# Substitutions in an antibody against a YCII-related protein

The starting design was an antibody Fv, a pair of heavy-chain and light-chain variable domains, set against a YCII-related domain-containing protein from Planctomycetota. The target sequence may be a single domain of that protein. All structures and outcomes below were computed, and none was checked by experiment.

Target: MPDAPTPEEGETIAEHFAYYERLLAEGTLILAGRTLEPPFIGLMLFRADSPQAAQAVVDADPAVARGVMRARVQPYRVALHGHFSP

Starting design: VH: QVHLVQSGAEVKEPGSSVTVSCKASGGIFSSLPISWVRQAPGQGLEWMGGILVFYNLKTSAQRFQGRVTFTADESTTTVYMDLSSLRSDDTAVYYCARVILSFKKKKKGSPSYYFDSWGQGTLVTVSS VL: EIVMTQSPATLSLSSGERATLSCRASRSVGTRLAWYQQKPGQAPRLLIYDASTRATGFSARFAGSGSGTEFTLTISSLQSEDSAIYYCQQFTSFYSATFGQGTKVEIK

This is the structural model for those sequences.
């Protein structure tokens, strides 16, 4: 994640945010956010039918595809969830 | 339903600076993209730039680069536009607007952006 | 930068007439075009997005059409409340948004 993004990097970051908004509207994305203290990471929880489908979601992220951000994906099982207004 | 309420009118001297506030309610503040648009008396709408709060990602129209700064304060759910080195032709009504993305479902395509909620406007008068 | 050009500058019509407003983009924007209505002393109000999708709260008398570089806003039966300035707008990139100069619609 660049500290002082170039216009091209900034455009990619904006498209990255729009990508996850689309996933949210489609029902794929459950939650997205980031840590506010080091280590600074983005966390996205989303539905996928297979490990290959999950990897495809990550690979389609413009920020990942263009090398502005690095990401990895792994399976995750929900035990509990709440209803909240962050 | 996002609602935007702006600070009151300002009268400023040339060469000074102004800060216009835009308090948001409704929605998740950290997820809001906010743009600023101004309108000189009797003139059309002019986009100034904006901020994507989540990433503190800022952009400004080229004619304002170096003079305009956008900031956000999550504790008060308020976005600020600071314009410096004011000139008489900066006299205008300044609007904040919530940016929303429209995407065609399917595959791909760049999103389009538009302004679905507007603040009431803030008149800034720069005396000549 | 993408320049948006509107015509005519002013459209004066009688109540009940059909108003046709044009907007031209200097480069293709696909269907990523919005129209706004602004009445005196008020903030602009979103009227049409995605070239042809009407925003909530506007009568079916308002219709948007076009793609690429040529766009049209039509008001099928002009009413006194439609007297306003109408702006087209592209916002296809986080770094660039451009409004047309506006078309003023007046009722005679």
């Amino acid at each position: 994640m660049p500290d002082a993004p170039t216009p091209e990097e900034g455009e990619t970051i904006a498209e990255h945010f729009a990508y996850y908004e689309r996933l949210l509207a489609e029902g794929t994305l459950i939650l997205a956010g980031r840590t506010l203290e080091p280590p600074f990471i983005g966390l996205m929880l989303f539905r996928a039918d297979s490990p290959q489908a999950a990897q495809a979601v990550v690979d389609a992220d413009p920020a990942v595809a263009r090398g502005v951000m690095r990401a990895r994906v792994q399976p995750y099982r929900v035990a509990l969830h709440g209803h909240f207004s962050p | 339903q996002v609602h935007l309420v702006q600070s009151g009118a300002e009268v400023k001297e040339p060469g000074s600076s102004v800060t216009v506030s835009c308090k948001a309610s409704g929605g998740i503040f950290s997820s809001l993209p906010i743009s600023w648009v101004r309108q000189a008396p009797g003139q059309g709408l002019e986009w100034m730039g904006g901020i994507l709060v989540f990433y503190n990602l800022k952009t400004s129209a080229q004619r304002f680069q170096g003079r305009v700064t956008f900031t956000a304060d999550e504790s008060t759910t308020t976005v600020y536009m600071d314009l410096s080195s004011l000139r008489s032709d900066d006299t205008a009504v300044y609007y904040c607007a919530r940016v929303i993305l429209s995407f065609k479902k399917k595959k791909k395509g760049s999103p389009s952006y538009y302004f679905d909620s507007w603040g009431q406007g803030t008149l800034v008068t720069v005396s000549s | 930068e993408i320049v948006m050009t509107q015509s005519p500058a002013t459209l004066s019509l009688s109540s009940g007439e059909r108003a046709t407003l044009s907007c031209r983009a200097s480069r293709s924007v696909g269907t990523r075009l919005a129209w706004y209505q602004q009445k005196p002393g008020q903030a602009p109000r979103l009227l049409i997005y995605d070239a042809s999708t009407r925003a909530t709260g506007f009568s079916a008398r308002f219709a948007g059409s076009g793609s690429g570089t040529e766009f049209t806003l039509t008001i099928s039966s002009l009413q006194s409340e439609d007297s306003a300035i109408y702006y087209c707008q592209q916002f296809t990139s986080f770094y660039s948004a451009t409004f047309g100069q506006g078309t003023k619609v007046e009722i005679k």

Residues are numbered sequentially along each chain, rather than by an antibody scheme.

The Fv lay mostly along a helical stretch of the target. Heavy-chain S31, L52, F54 and Y55 gathered around target F17, and F54 also reached target G33 and R34 on a strand. Heavy-chain L57 covered target G10 and I13, while L101 and F103, in CDR-H3, met target A18 and R22. Light-chain S93 and F94 hydrogen-bonded to target E11, and light-chain Y95 rested on target P7 and G10. Each mutant was made from, and compared with, the baseline: the best design up to that point.

Mutant 1. Heavy-chain L57→Y in CDR-H2 and L101→V in CDR-H3 had a negative predicted effect. The leucines had packed against target G10 and I13, and target A18, respectively. The mutant could not be placed reliably on the target, so its contacts were unknown. Tyrosine may have been too bulky or valine too short, but the pair left this unresolved.

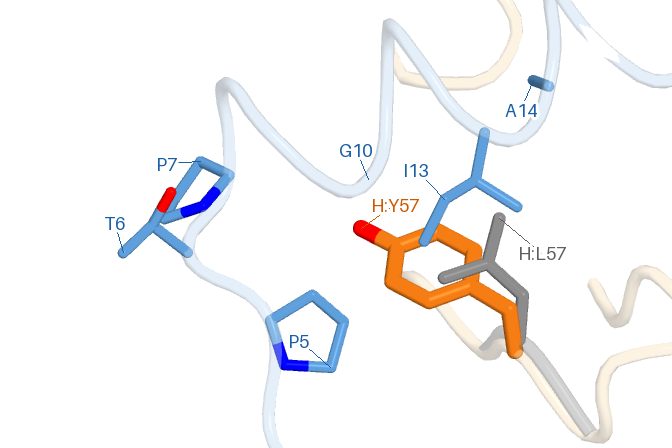
Heavy-chain L57→Y near target G10 and I13, with the old side chain gray, the new one orange and target residues blue. Dashes in these pictures mark polar contacts in a single prediction; the discussion ignores those that don't recur across predictions.

Mutant 2. For heavy-chain S31→D in CDR-H1 with F103→I in CDR-H3, the predicted effect was negative. S31 had touched target F17, and F103 had lain against target R22. No dependable pose emerged. A carboxylate is a poor partner for an aromatic face, and isoleucine lacks the flat ring that suits arginine, so either could have contributed.

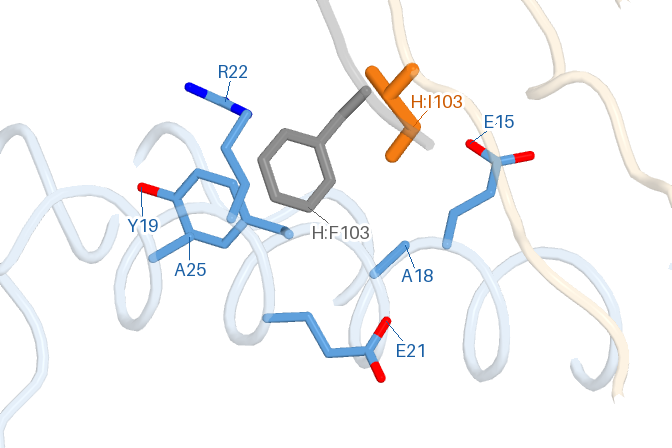
Heavy-chain F103→I near target A18, E21 and R22.

Mutant 3. Heavy-chain S31→I, made alone, was negative in its predicted effect. Serine had sat against target F17, which might seem to invite a hydrophobic replacement, yet the mutant's position on the target became uncertain. The contacts offered no explanation, and the starting design remained the baseline.

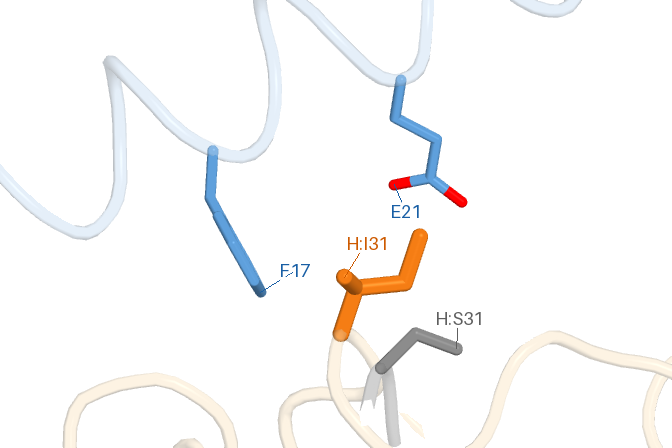
Heavy-chain S31→I beside target F17 and E21.

Mutant 4. Combining heavy-chain F54→V in CDR-H2 with light-chain S93→T in CDR-L3 gave a roughly neutral predicted effect. Valine kept the packing on target F17 and the backbone hydrogen bond to target R34, but lost the packing on G33 and R34. Threonine only grazed target E11, where serine had made a hydrogen bond. Those contacts seemed dispensable in this setting, but with no gain the substitutions were dropped.

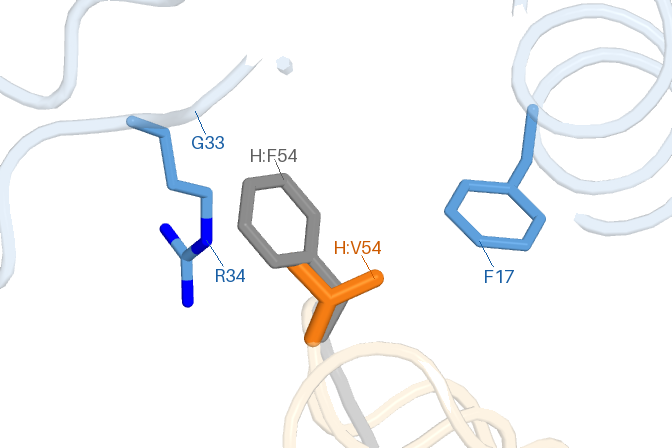
Heavy-chain F54→V with target F17, G33 and R34.

Mutant 5. Heavy-chain L52→F and F54→W, both in CDR-H2, produced a positive predicted effect. F52 kept leucine's contact with target F17 and added target A14. W54 retained the packing on target F17, G33 and R34, along with the backbone hydrogen bond. Elsewhere, heavy-chain Y55 stopped packing on target H16, and light-chain F94 left target A14. The larger rings probably filled the space around F17 more completely, though neither could be credited alone. This became the baseline.

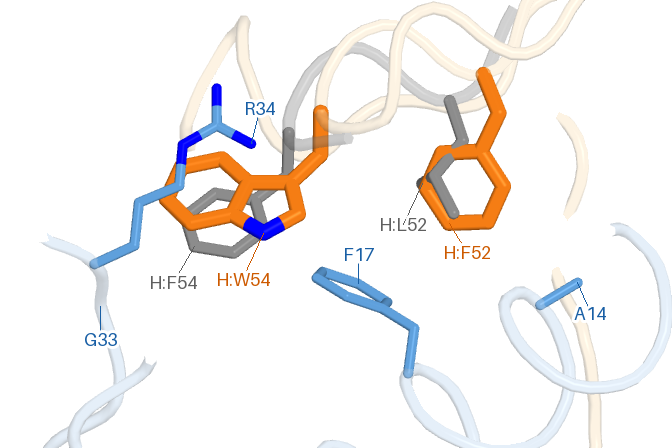
Heavy-chain L52→F and F54→W around target A14, F17, G33 and R34.

Mutant 6. The predicted effect of light-chain Y95→R, in CDR-L3, was negative. Tyrosine had rested on target P7 and G10, and with arginine no trustworthy pose was found. Proline and glycine offer a shallow, uncharged surface, which a flat ring may cover better than a flexible, charged side chain.

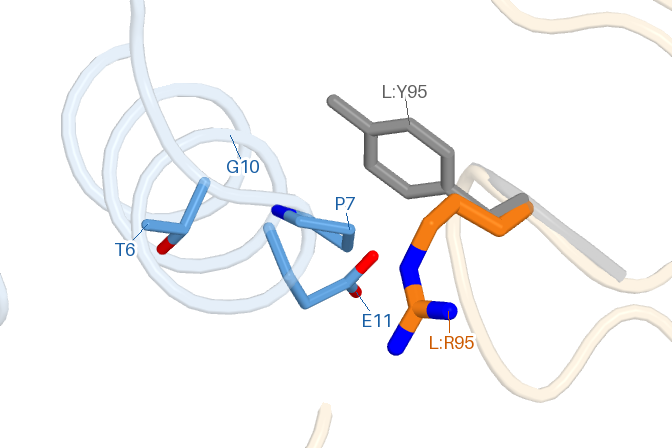
Light-chain Y95→R near target P7, G10 and E11.

Mutant 7. Heavy-chain L57→K with light-chain Y95→F had a strongly negative predicted effect. In the baseline, L57 packed on target P5, G10 and I13, and Y95 on target P7 and G10. The mutant's placement was unresolved. Lysine would bring a charge to a nonpolar patch, while phenylalanine would keep the ring but remove its hydroxyl. Either might have mattered.

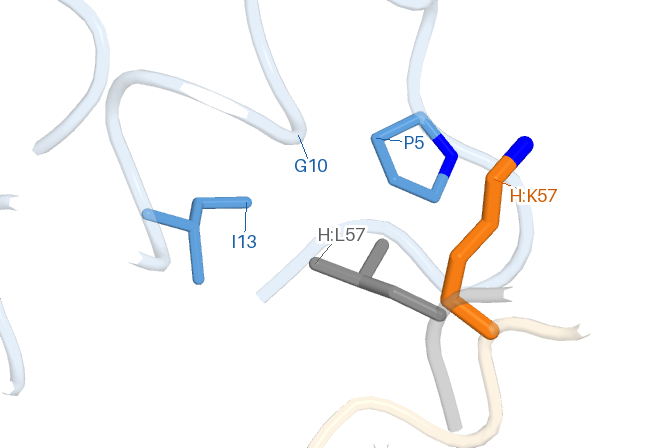
Heavy-chain L57→K near target P5, G10 and I13.

Mutant 8. With heavy-chain S30→Y in CDR-H1, the predicted effect was negligible. Neither serine nor tyrosine made lasting contact with the target, so the added ring apparently had nothing to work against. The substitution was not kept.

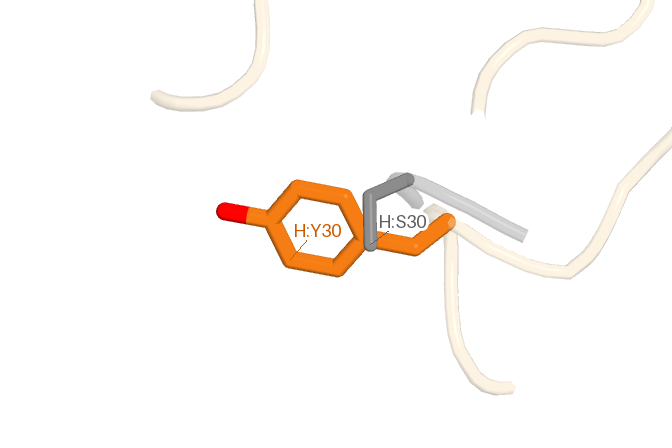
Heavy-chain S30→Y, with no target residue close enough to be drawn.

Mutant 9. Heavy-chain Y55→V, in CDR-H2, gave a negative predicted effect. The tyrosine had spanned target M1, I13 and F17, and the valine mutant had no well-defined pose. Valine is hydrophobic but short, which suggested that this patch needed the reach and breadth of a large side chain.

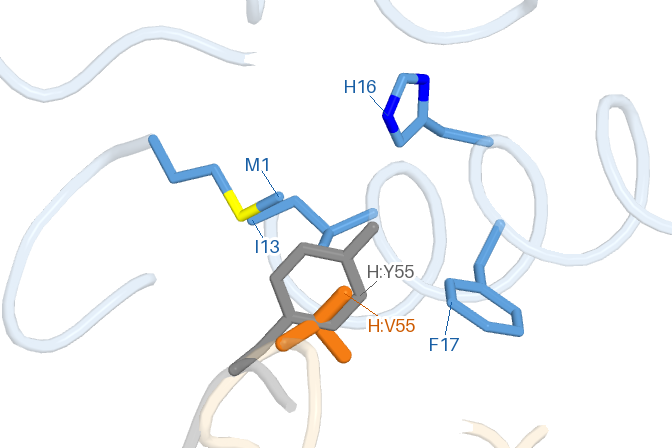
Heavy-chain Y55→V among target M1, I13, H16 and F17.

Mutant 10. When light-chain S93→H and Y95→E were combined, the predicted effect was negative. S93 had lain against target E11, and Y95 against target P7 and G10. The new arrangement could not be modelled with confidence. Glutamate would remove the ring and put a negative charge near E11, although the bulkier histidine could also have interfered.

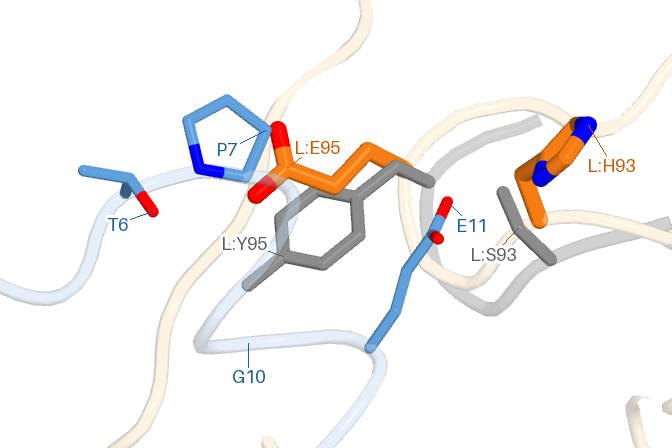
Light-chain S93→H and Y95→E near target P7, G10 and E11.

Mutant 11. Heavy-chain Y55→H and light-chain Y95→F together were strongly negative in predicted effect. One tyrosine had covered target M1, I13 and F17, the other target P7 and G10. Although both replacements were aromatic, no reliable pose remained. A ring alone was apparently not enough at one or both positions.

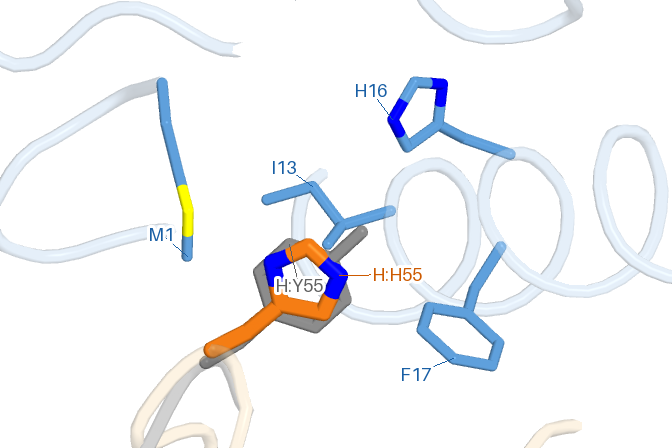
Heavy-chain Y55→H beside target M1, I13, H16 and F17.

Mutant 12. For heavy-chain Y113→L in CDR-H3 with light-chain S93→V, the predicted effect was large and negative. Y113 had hydrogen-bonded to target E11, and S93 had packed against the same residue. The mutant could not be positioned with confidence. Removing both hydroxyls may have left that carboxylate in unfavorably nonpolar surroundings.

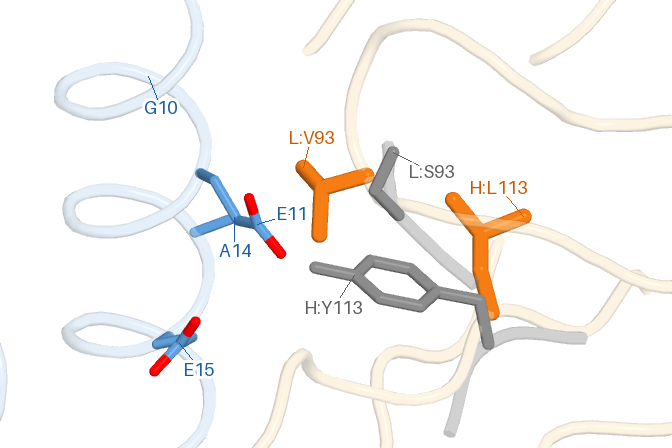
Heavy-chain Y113→L and light-chain S93→V near target E11, A14 and E15.

Mutant 13. Heavy-chain P33→R, in CDR-H1, had a positive predicted effect. Proline had made no consistent contact, whereas arginine formed a salt bridge with target E21. Heavy-chain L57 lost its packing on target I13, and L101 a contact with target A14. The new charge pair, made possible by arginine's length, probably outweighed those losses. The substitution joined the baseline.

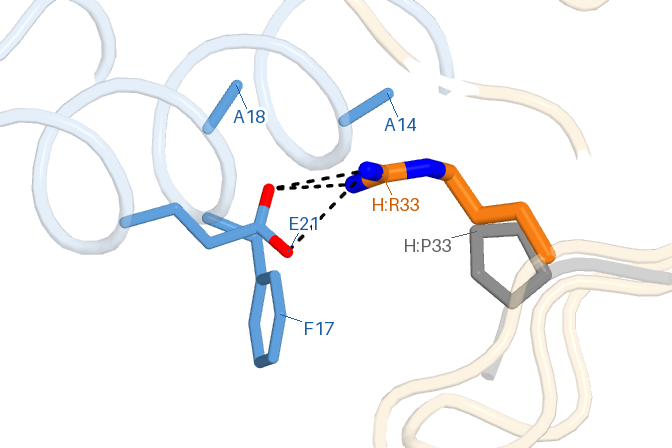
Heavy-chain P33→R with target F17, A18 and E21.

Mutant 14. The predicted effect was positive for heavy-chain G109→K and P111→Q, both in CDR-H3. Lysine just brushed target R66, where glycine had made no regular contact, and glutamine packed on target E15 as proline had. More changed nearby: heavy-chain L101 gained packing on target A14 and E15, and F103 gained a backbone hydrogen bond to target R22. Replacing a glycine and a proline may have reshaped the loop to lie closer to the helix. Both were carried forward.

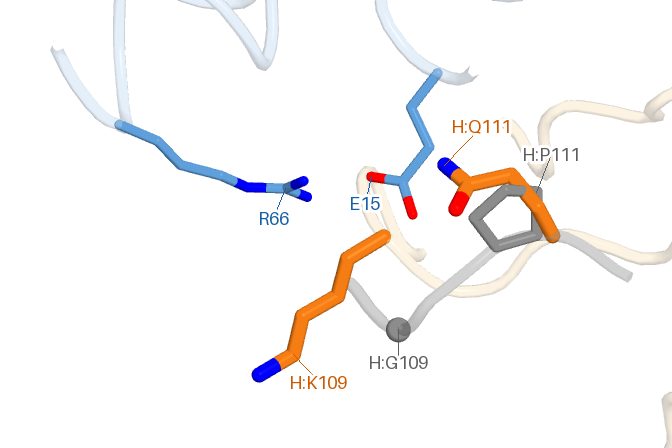
Heavy-chain G109→K and P111→Q near target E15 and R66.

Mutant 15. Heavy-chain F52→V and Y55→S, with light-chain Y95→N, gave a strongly negative predicted effect. The three rings had covered target A14 and F17; M1, I13 and F17; and P7 and G10, respectively. With smaller side chains, no credible pose was found, plausibly because so much packing surface disappeared at once.

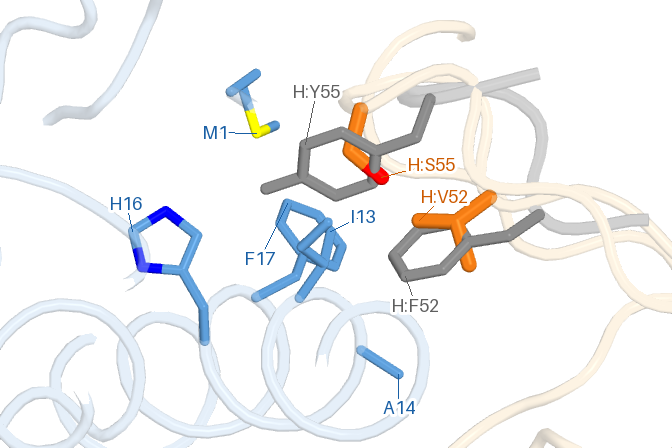
Heavy-chain F52→V and Y55→S around target M1, I13, A14 and F17.

Mutant 16. Heavy-chain S31→I in CDR-H1, K58→R in CDR-H2 and S110→K in CDR-H3 had a positive predicted effect. I31 packed on target F17 as serine had, and positions 58 and 110 made no persistent contact before or after. Heavy-chain F103 gained packing on target E21, heavy-chain Q111 gained it on target A18, and light-chain S93 hydrogen-bonded to target E11 again. Meanwhile heavy-chain F52 and L101 left target A14, and L101 also left E15. These shifts did not identify a cause. Since S31→I had been unfavorable alone in mutant 3, its effect either depended on context or was outweighed here. All three entered the baseline.

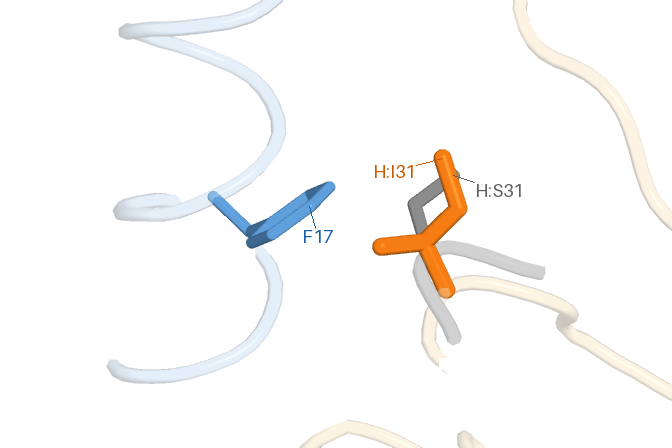
Heavy-chain S31→I beside target F17.

Mutant 17. With heavy-chain W54→F and Q111→V plus light-chain Y95→H, the predicted effect was strongly negative. F54 kept its contacts with target F17 and R34 but lost G33. V111 barely reached target R22, giving up glutamine's hydrogen bond to it and the packing on target A18. H95 left target G10, stayed on E11, and both packed on P7 and hydrogen-bonded to its backbone. Heavy-chain L57 regained target I13, and light-chain F94 its backbone hydrogen bond to target E11. The losses at position 111 were one plausible cause, but these mixed changes did not clearly explain so large a decline.

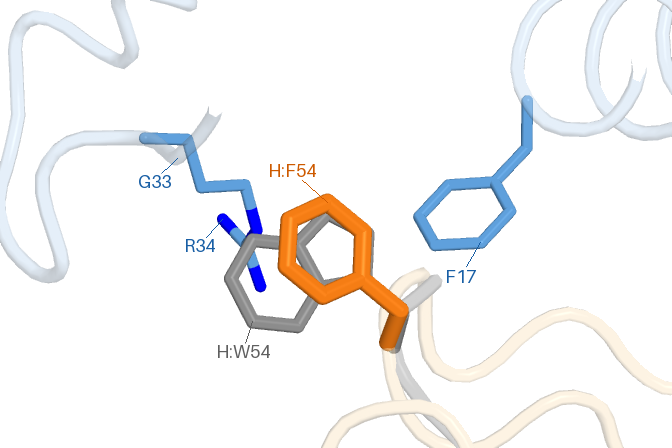
Heavy-chain W54→F with target F17, G33 and R34.

Mutant 18. Heavy-chain F52→Y, Y55→G and Y113→I had a large negative predicted effect. F52 had packed on target F17, Y55 on target M1, I13 and F17, and Y113 had only skimmed target A14. The mutant's pose was uncertain. Deleting the Y55 side chain was a likely contributor, in line with mutant 9, although the other substitutions could have added to the decline.

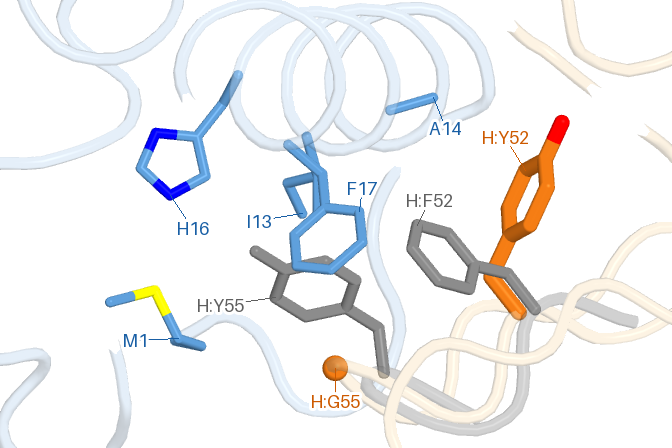
Heavy-chain F52→Y and Y55→G near target M1, I13, A14 and F17.

The best design overall was mutant 16, whose predicted interface was confidently modelled and far better than the starting one. It carried heavy-chain S31→I, P33→R, L52→F, F54→W, K58→R, G109→K, S110→K and P111→Q, with the light chain unchanged.

Final design: VH: QVHLVQSGAEVKEPGSSVTVSCKASGGIFSILRISWVRQAPGQGLEWMGGIFVWYNLRTSAQRFQGRVTFTADESTTTVYMDLSSLRSDDTAVYYCARVILSFKKKKKKKQSYYFDSWGQGTLVTVSS VL: EIVMTQSPATLSLSSGERATLSCRASRSVGTRLAWYQQKPGQAPRLLIYDASTRATGFSARFAGSGSGTEFTLTISSLQSEDSAIYYCQQFTSFYSATFGQGTKVEIK

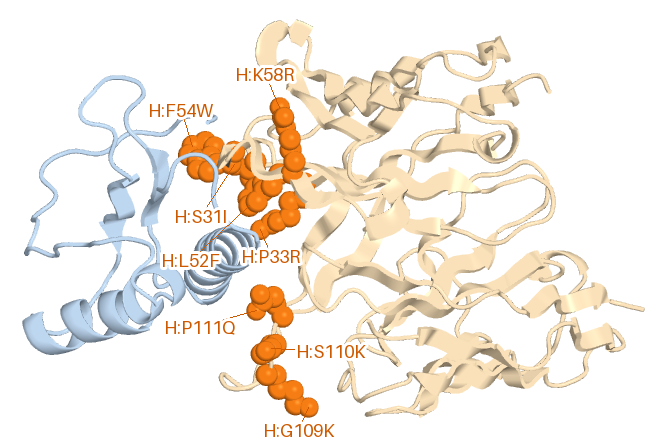
The whole final complex, with the target pale blue, the binder pale orange and side chains that differ from the start as orange spheres.

The predictions favored a hydrophobic, largely aromatic cluster around target F17, built from heavy-chain I31, F52, W54 and Y55. Position 54 also held a backbone hydrogen bond to target R34, and it tolerated valine in one mutant. Tyrosine was preferred at heavy-chain 55, over target M1, I13 and F17, and at light-chain 95, over target G10. Every mutant replacing either one fared worse, although only Y55→V and Y95→R were tested alone.

Around that cluster, the predictions favored matched polar partners. The clearest was heavy-chain R33 opposite target E21, the only gain traced to a single substitution. Heavy-chain Q111 and the ring of F103 met target R22, and the small hydroxyl side chain of light-chain S93 met target E11. Heavy-chain L57 and L101 provided nonpolar cover for target G10 and A18.

The predictions argued against shrinking several aromatic side chains together, placing charges over the target's P7, G10 and I13 patch, and stripping the hydroxyls from around target E11, though most of that evidence came from combined substitutions. Added bulk at heavy-chain 30, which did not reach the target, brought no predicted benefit.